Student: How does a binder hold on to a site that mixes greasy side chains, strand backbone in need of hydrogen bonds, and charges of both signs? That is the problem with this bacterial HAD family hydrolase.

Target: MPTWGPHPDVPEPLARLAARHPLVILSNASDQHASRNAALLGAPLHAVYTAEQARAYKPRLGAFEYLYAQLGCRPEDTLHVSASPRYDLQSATDLGVRETVYLNRGYEPSAPHCHAYEVTTLAGVAELLGV

Starting minibinder: SVRARIVAFVLRMLRERPDISPAEFEVELRRFMRENGIAVSDENVDYGLRQFSARYLGKQKYIVLSLNGLFPGEYEREMRIVRRKVYGLPDPDD

This is the structural model for those sequences.
């Protein structure tokens, strides 16, 4: 099944972000699906972690803890960006990440208790980081 | 200059209150501007908020991303996976 390309607003600002910060994917998809999508992003990625690797699916905390263990870092060393308070941002907040950013694609309502920042494009994330 | 004074305030606030929330920072920024004769204009406030967010968020080593916001269809795919794998639920009828 062919994978659709990323949203048009993604590739350019993602490249800007990658130039300043290692980018890490955390995905509930299979290794194959996540790797295929990651290749379509066009920006260098530091790592791609999946639920298959972690033996745990977001929003369960084990998926996130796997990522921190693989990176050798703490949650507070990470900025978590997602279109899903439900699957990503609540758990990231509970684990104590430095901050979360809600990339609002219209899938879920805003949940200000688990994100202090809300943007509608990936360029908005780049703007928040001054890149 | 006005911008240099705003940056100095941002740096001092992050040093003195490293856990300050973005919302609380905005309150303090507006107070700082009023108390120091800096116009509380959209331009000045936006500049200060950007200087804060860049430094506050820029301290993180890694940016963690989910596919659900990067590709069309990945949110729905994830919802189906979570229903099945986390909650033991059948795929929903569309």

Tutor: The design pairs one strand with two target strands and lays helices and loops against the surrounding surface. All the structures and binding changes here are computed, not measured. Each step mutates the parent, the best binder so far, and the partners a binder residue touches are always the target's.

Student: What does S66G/E74D do? Strand residue S66 hydrogen-bonds to K58 and D88, and E74, in helix 4, to H33 and N37.

Tutor: Predicted binding hardly changes, so the parent stays. G66 loses those bonds, while D74 keeps both of its own. A new bond from binder E78 to target S27 may compensate.

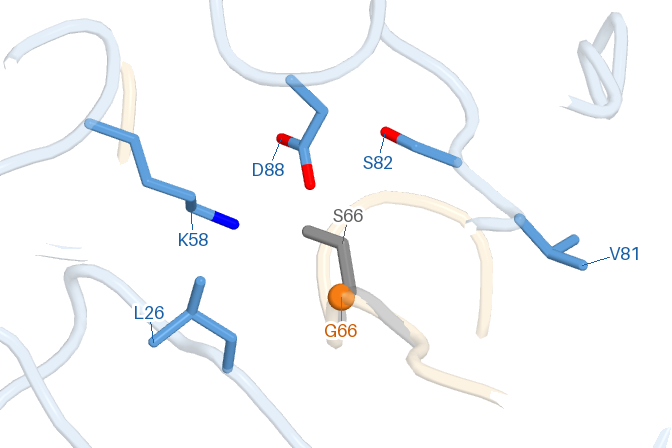
S66G near target K58 and D88, with the old side chain gray, the new orange and the target blue. Each close-up shows one of several predicted models, with close polar atoms joined by dashes; the text goes by what most predictions agree on, which may be fewer bonds.

Student: And S53I/V64Y? S53, in helix 3, bonds to the L128 backbone, and strand residue V64 touches target L67, T78 and H80.

Tutor: The model sees no real difference, and neither is kept. Y64 adds hydrogen bonds to L26, K58 and D88, but I53 loses L128, so the effects may cancel.

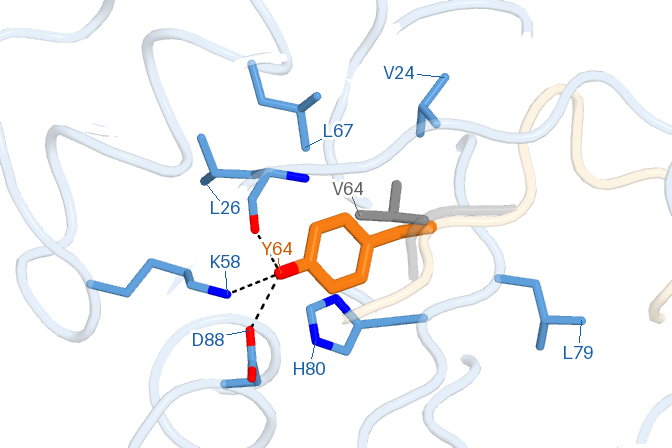
V64Y among target L26, K58, H80 and D88.

Student: What about F71Y/M79F? Loop residue F71 lies against G5, P6, N37, L40 and L41, and helical M79 against Y87.

Tutor: The modelled interaction holds level, leaving the parent in place. Y71 trades L40 for a bond to the N37 backbone, and F79 only grazes Y87.

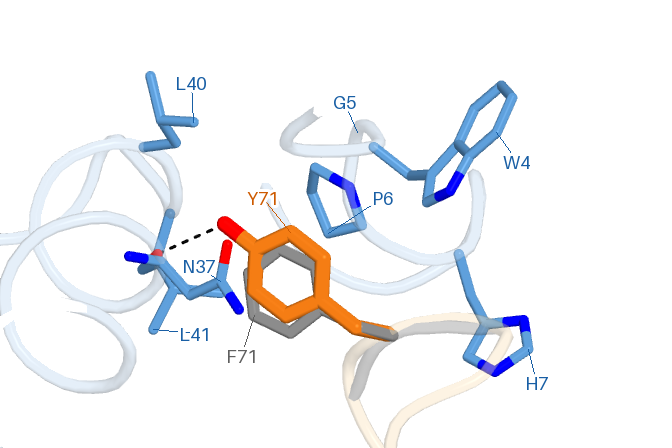
F71Y beside target P6, N37 and L40.

Student: Take K61L/L65R. Loop residue K61 pairs with the D77 backbone, and strand residue L65 sits among L23, I25 and V81.

Tutor: This is predicted to weaken binding greatly. L61 loses its backbone bond and R65 loses L23. Placing a charge among hydrophobic side chains is probably costly, though either mutation could contribute.

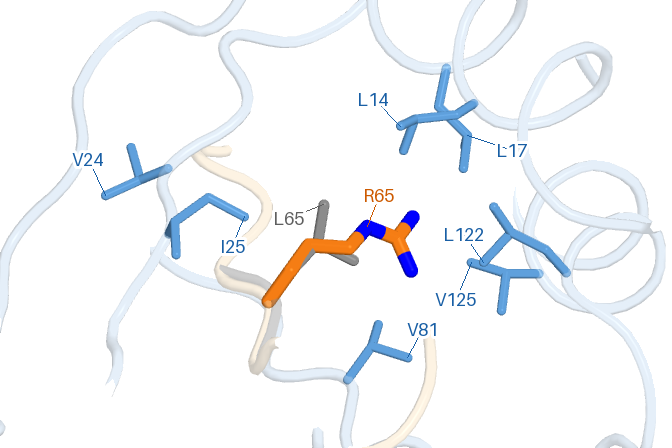
L65R near target I25 and V81.

Student: How about S53A/E78Q? S53 has its L128 bond, while E78, in helix 4, bonds to N28 and forms a salt bridge with K58.

Tutor: The modelled interaction gets weaker. A53 keeps its packing without the bond, and Q78 touches only Y87. The lost polar contacts may matter, but that doesn't make them indispensable.

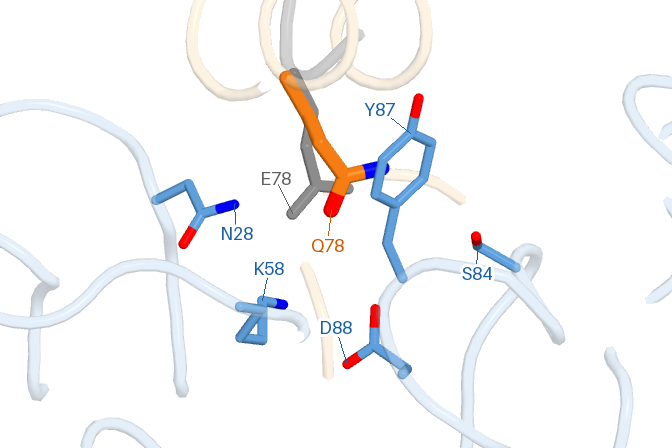
E78Q with target N28, K58 and Y87.

Student: Then V64T/E78L, changing the valine beside H80 and that same bridging glutamate?

Tutor: Predicted binding is about equal, and the parent stands. T64 adds hydrogen bonds to H80 and the L79 backbone, and L78 rests on N28 and Y87. These contacts may offset the missing salt bridge.

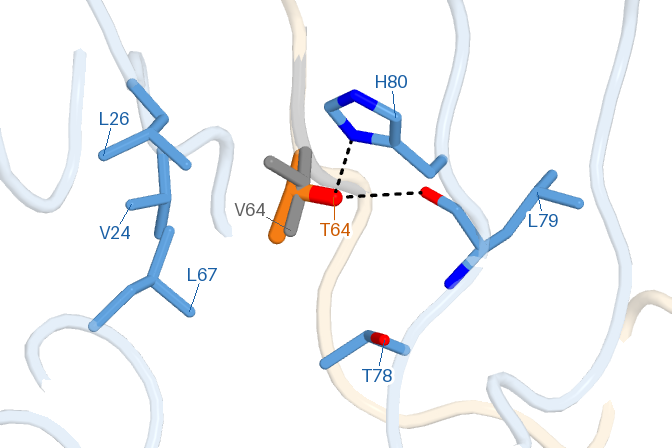
V64T next to target L79 and H80.

Student: What of K61H/R77F? K61 has its backbone bond to D77, and R77, in helix 4, bonds to H33.

Tutor: By the model it is about as likely to bind, so neither carries forward. H61 leans on D77 and T78, and F77 on A29 and H33, perhaps replacing hydrogen bonds with comparable packing.

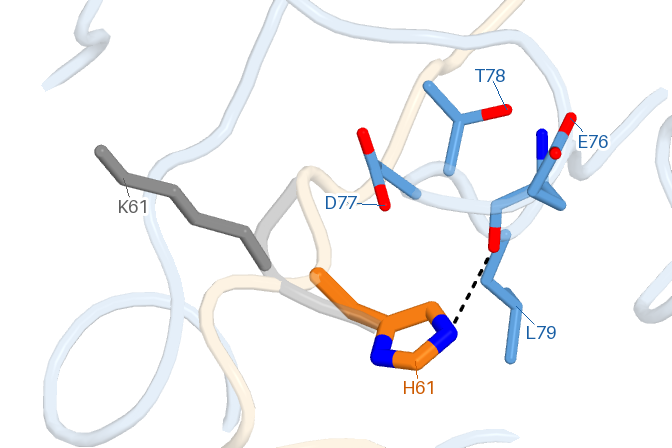
K61H beside target D77 and T78.

Student: Consider R50A/Y56R in helix 3. R50 just brushes E127, and Y56 lies against R98 and E99.

Tutor: The pair is predicted to strengthen binding and becomes the parent. A50 has no lasting contact, R56 forms a salt bridge with E99, and binder D19 gains one with R98. Better charge pairing is a plausible cause, although neither mutation is tested alone.

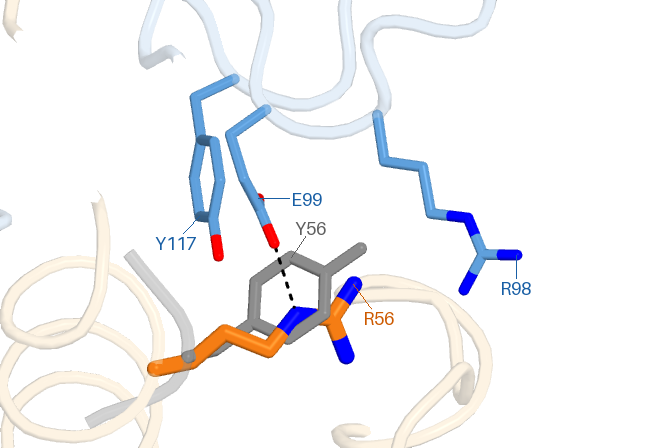
Y56R with target R98, E99 and Y117.

Student: And Q60L/K61P, in the loop before the strand? Q60 bonds to the E76 and T78 backbones, and K61 to that of D77.

Tutor: The design is less likely to bind, by the model. Both new residues touch D77, but those bonds disappear, probably because leucine lacks a polar side chain and proline a backbone NH.

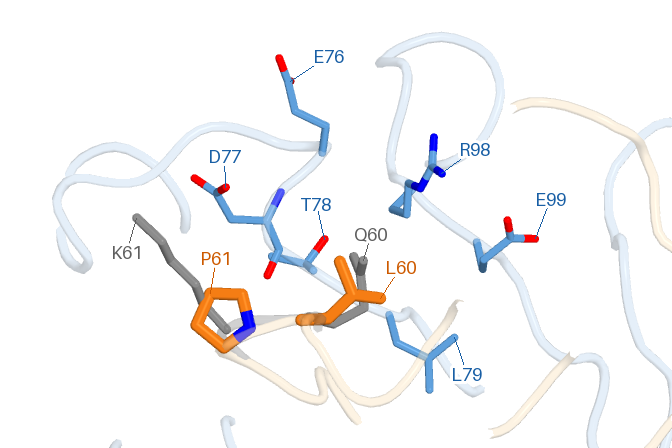
Q60L/K61P near target E76, D77 and T78.

Student: What happens with Y62E/L70K? Strand residue Y62 contacts target P22, V24, H46, L71 and C73, and loop residue L70 nestles among V10, L41 and L122.

Tutor: The modelled interaction gets much weaker. E62 loses H46, C73 and a backbone bond to D77, while K70 merely skims W4. Both largely hydrophobic patches seem poorly suited to charges.

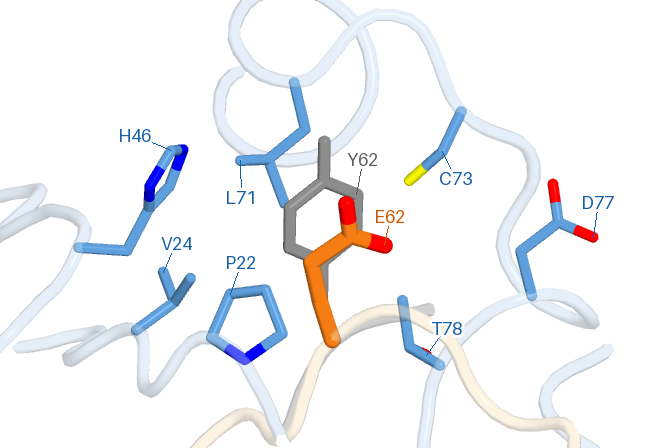
Y62E among target V24, H46, L71 and C73.

Student: How does F71W/M79A fare? F71 covers the patch around P6 and L40, and M79 touches Y87.

Tutor: Predicted binding stays much the same, as does the choice of parent. W71 covers that patch and reaches W4, and A79 still meets Y87, suggesting some freedom in size.

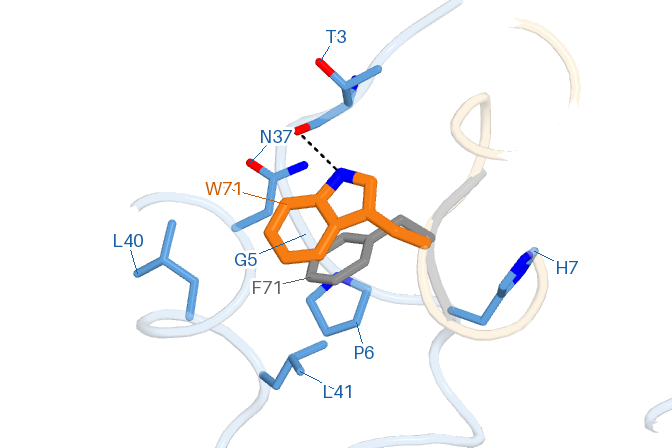
F71W against target P6, L40 and L41.

Student: What about the loop mutations D19R/Q60M? D19 forms the salt bridge with R98, and Q60 bonds to the E76 and T78 backbones.

Tutor: The modelled interaction gets stronger, making this the parent. M60 lies on T78, L79 and E99 without those bonds, and R19 touches R98 and bonds to it through its own backbone, despite their like charges. Binder K61 gains a salt bridge with D77, so the benefit may be partly indirect.

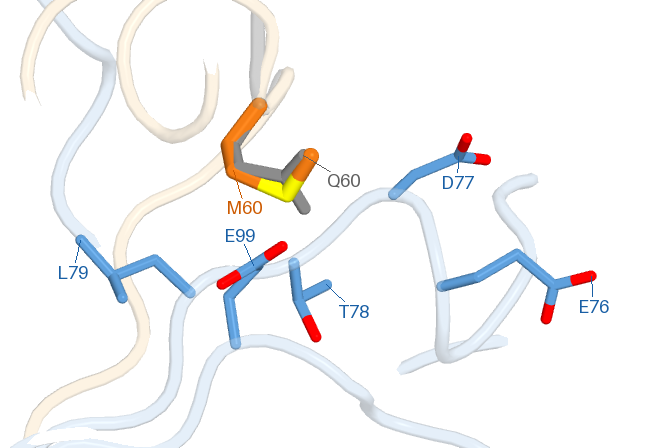
Q60M beside target T78, L79 and E99.

Student: And R56M/M60L? R56 pairs with E99, which M60 also touches.

Tutor: Predicted binding weakens sharply. M56 makes a backbone bond to R98, and L60 contacts H21 and L79. Neither reaches E99, and binder K61 loses its salt bridge, which together may explain the drop.

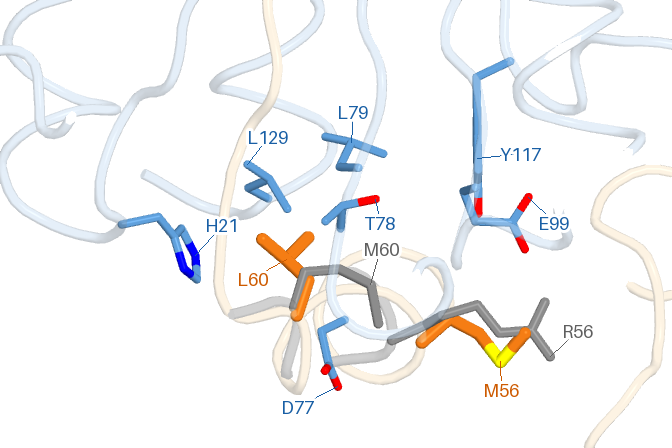
R56M/M60L with target H21, L79 and E99.

Student: Take L70Y/E78G. L70 sits among V10, L41 and L122, and E78 contacts N28, K58 and Y87.

Tutor: This is predicted to weaken binding. Y70 exchanges L41 for L103, and G78 makes no stable contact. Unlike leucine earlier, glycine offers no packing in place of glutamate, which may contribute.

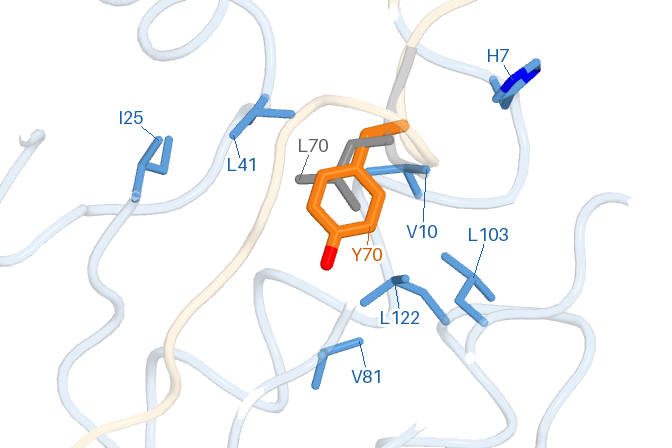
L70Y among target V10, L41, L103 and L122.

Student: What does R19Y/M60A do? R19 rests on R98, and M60 on T78, L79 and E99.

Tutor: The model finds little difference, and the parent is retained. Y19 loses steady contact, while A60 keeps T78 and L79 and gains a backbone bond to H21. Neither long side chain appears essential.

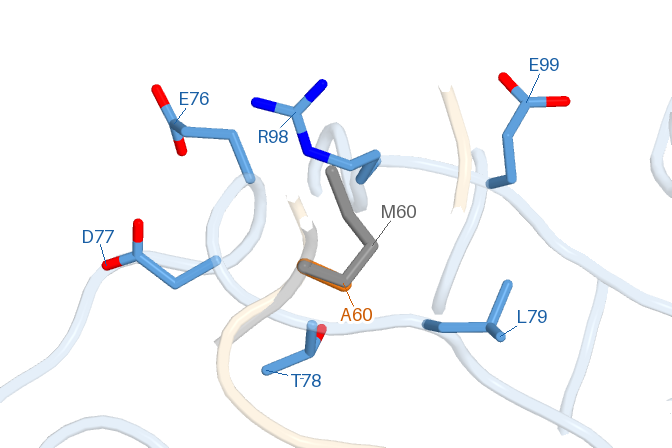
M60A near target T78, L79 and E99.

Student: How about F52I/L57F in helix 3? F52 grazes Y117, and L57 fits among E99, Y117, L128 and L129.

Tutor: The design is far less likely to bind, by the model. I52 loses its faint contact, yet F57 keeps the same partners. The contacts don't explain so large a drop, though crowding or altered helix packing might.

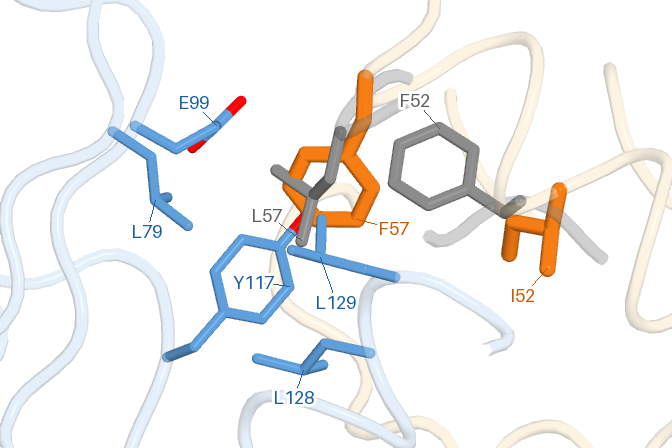
F52I/L57F beside target Y117, L128 and L129.

Student: And G69T/L70M? The loop backbone at G69 bonds to R105, and L70 occupies the pocket by V10.

Tutor: Predicted binding is essentially unchanged, so neither is adopted. T69 adds a bond to the A83 backbone, and M70 reaches L14 and I25. Binder S66 loses bonds to K58 and V81, possibly cancelling the gains.

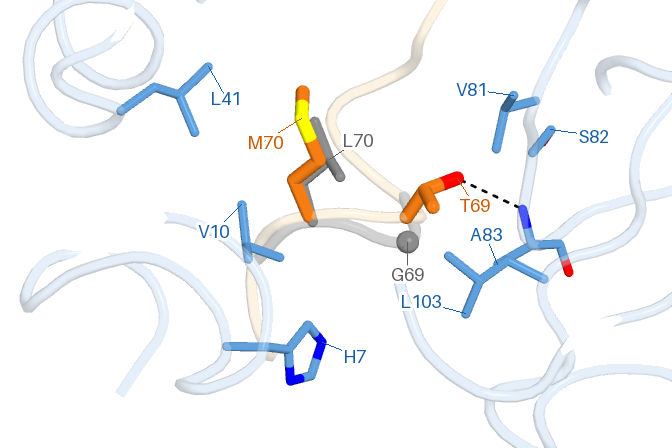
G69T/L70M with target V10, L41, S82 and A83.

Student: What of K61N/V64M? K61 forms its salt bridge with D77, and V64 touches target L67, T78 and H80.

Tutor: The modelled interaction becomes far weaker. M64 adds target V24 and L71, but N61 loses the bridge, and binder Y62 and L65 lose contacts with D77 and I25, respectively. Since tyrosine is tolerated at 64, bulk alone seems an unlikely cause, and the pair may unsettle the strand.

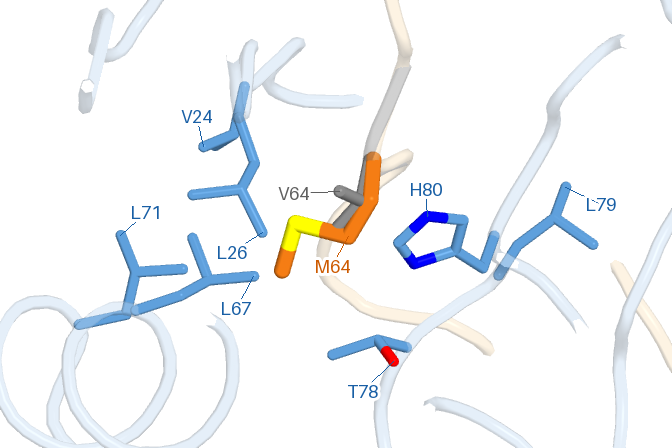
V64M among target V24, L67, L71 and H80.

Student: And A54E/F71L? A54, in helix 3, bonds to the L128 backbone, and F71 covers the patch around P6 and L40.

Tutor: Binding is predicted to weaken. E54 adds contacts with L129 and G130, and L71 keeps the same partners. A charge beside leucines, the missing aromatic ring or the accompanying loss of binder K61's salt bridge could be responsible.

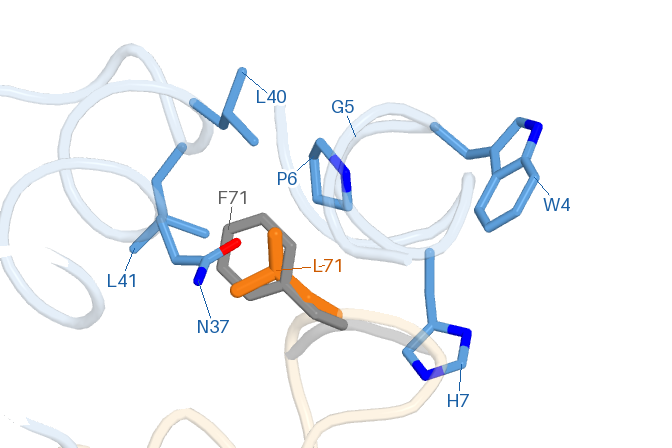
F71L against target P6, N37, L40 and L41.

Student: Which design comes out best overall?

Tutor: The one carrying D19R/R50A/Y56R/Q60M. Its predicted binding is much stronger than the starting design's, and its interface is modelled with confidence.

Final design: SVRARIVAFVLRMLRERPRISPAEFEVELRRFMRENGIAVSDENVDYGLAQFSARRLGKMKYIVLSLNGLFPGEYEREMRIVRRKVYGLPDPDD

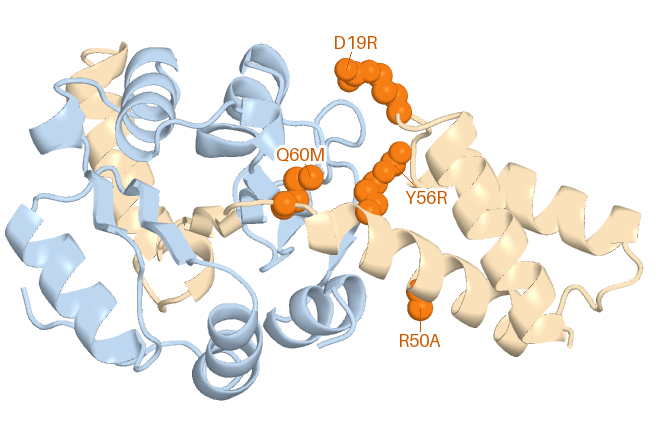
The final complex, with the target pale blue, the binder pale orange and the D19R/R50A/Y56R/Q60M side chains as orange spheres.

Student: So what does this target want from a binder?

Tutor: The predictions favor a strand at binder positions 62 to 66 that pairs with target backbone on both sides, with Y62, I63 and L65 on hydrophobic surface. Around it they favor leucine at 57, leucine or methionine at 70, and an aromatic ring at 71. Positive side chains at 56 and 61 suit target E99 and D77. Position 78 accepts glutamate or leucine, 60 accepts methionine or alanine, and 79 tolerates varied sizes.

Designs with charges at 62, 65 or 70, leucine at 60, proline at 61, phenylalanine at 57, methionine at 64, or glycine or glutamine at 78 are predicted to bind more weakly. Those are the choices to avoid, bearing in mind that each comes with a second mutation that may share the blame.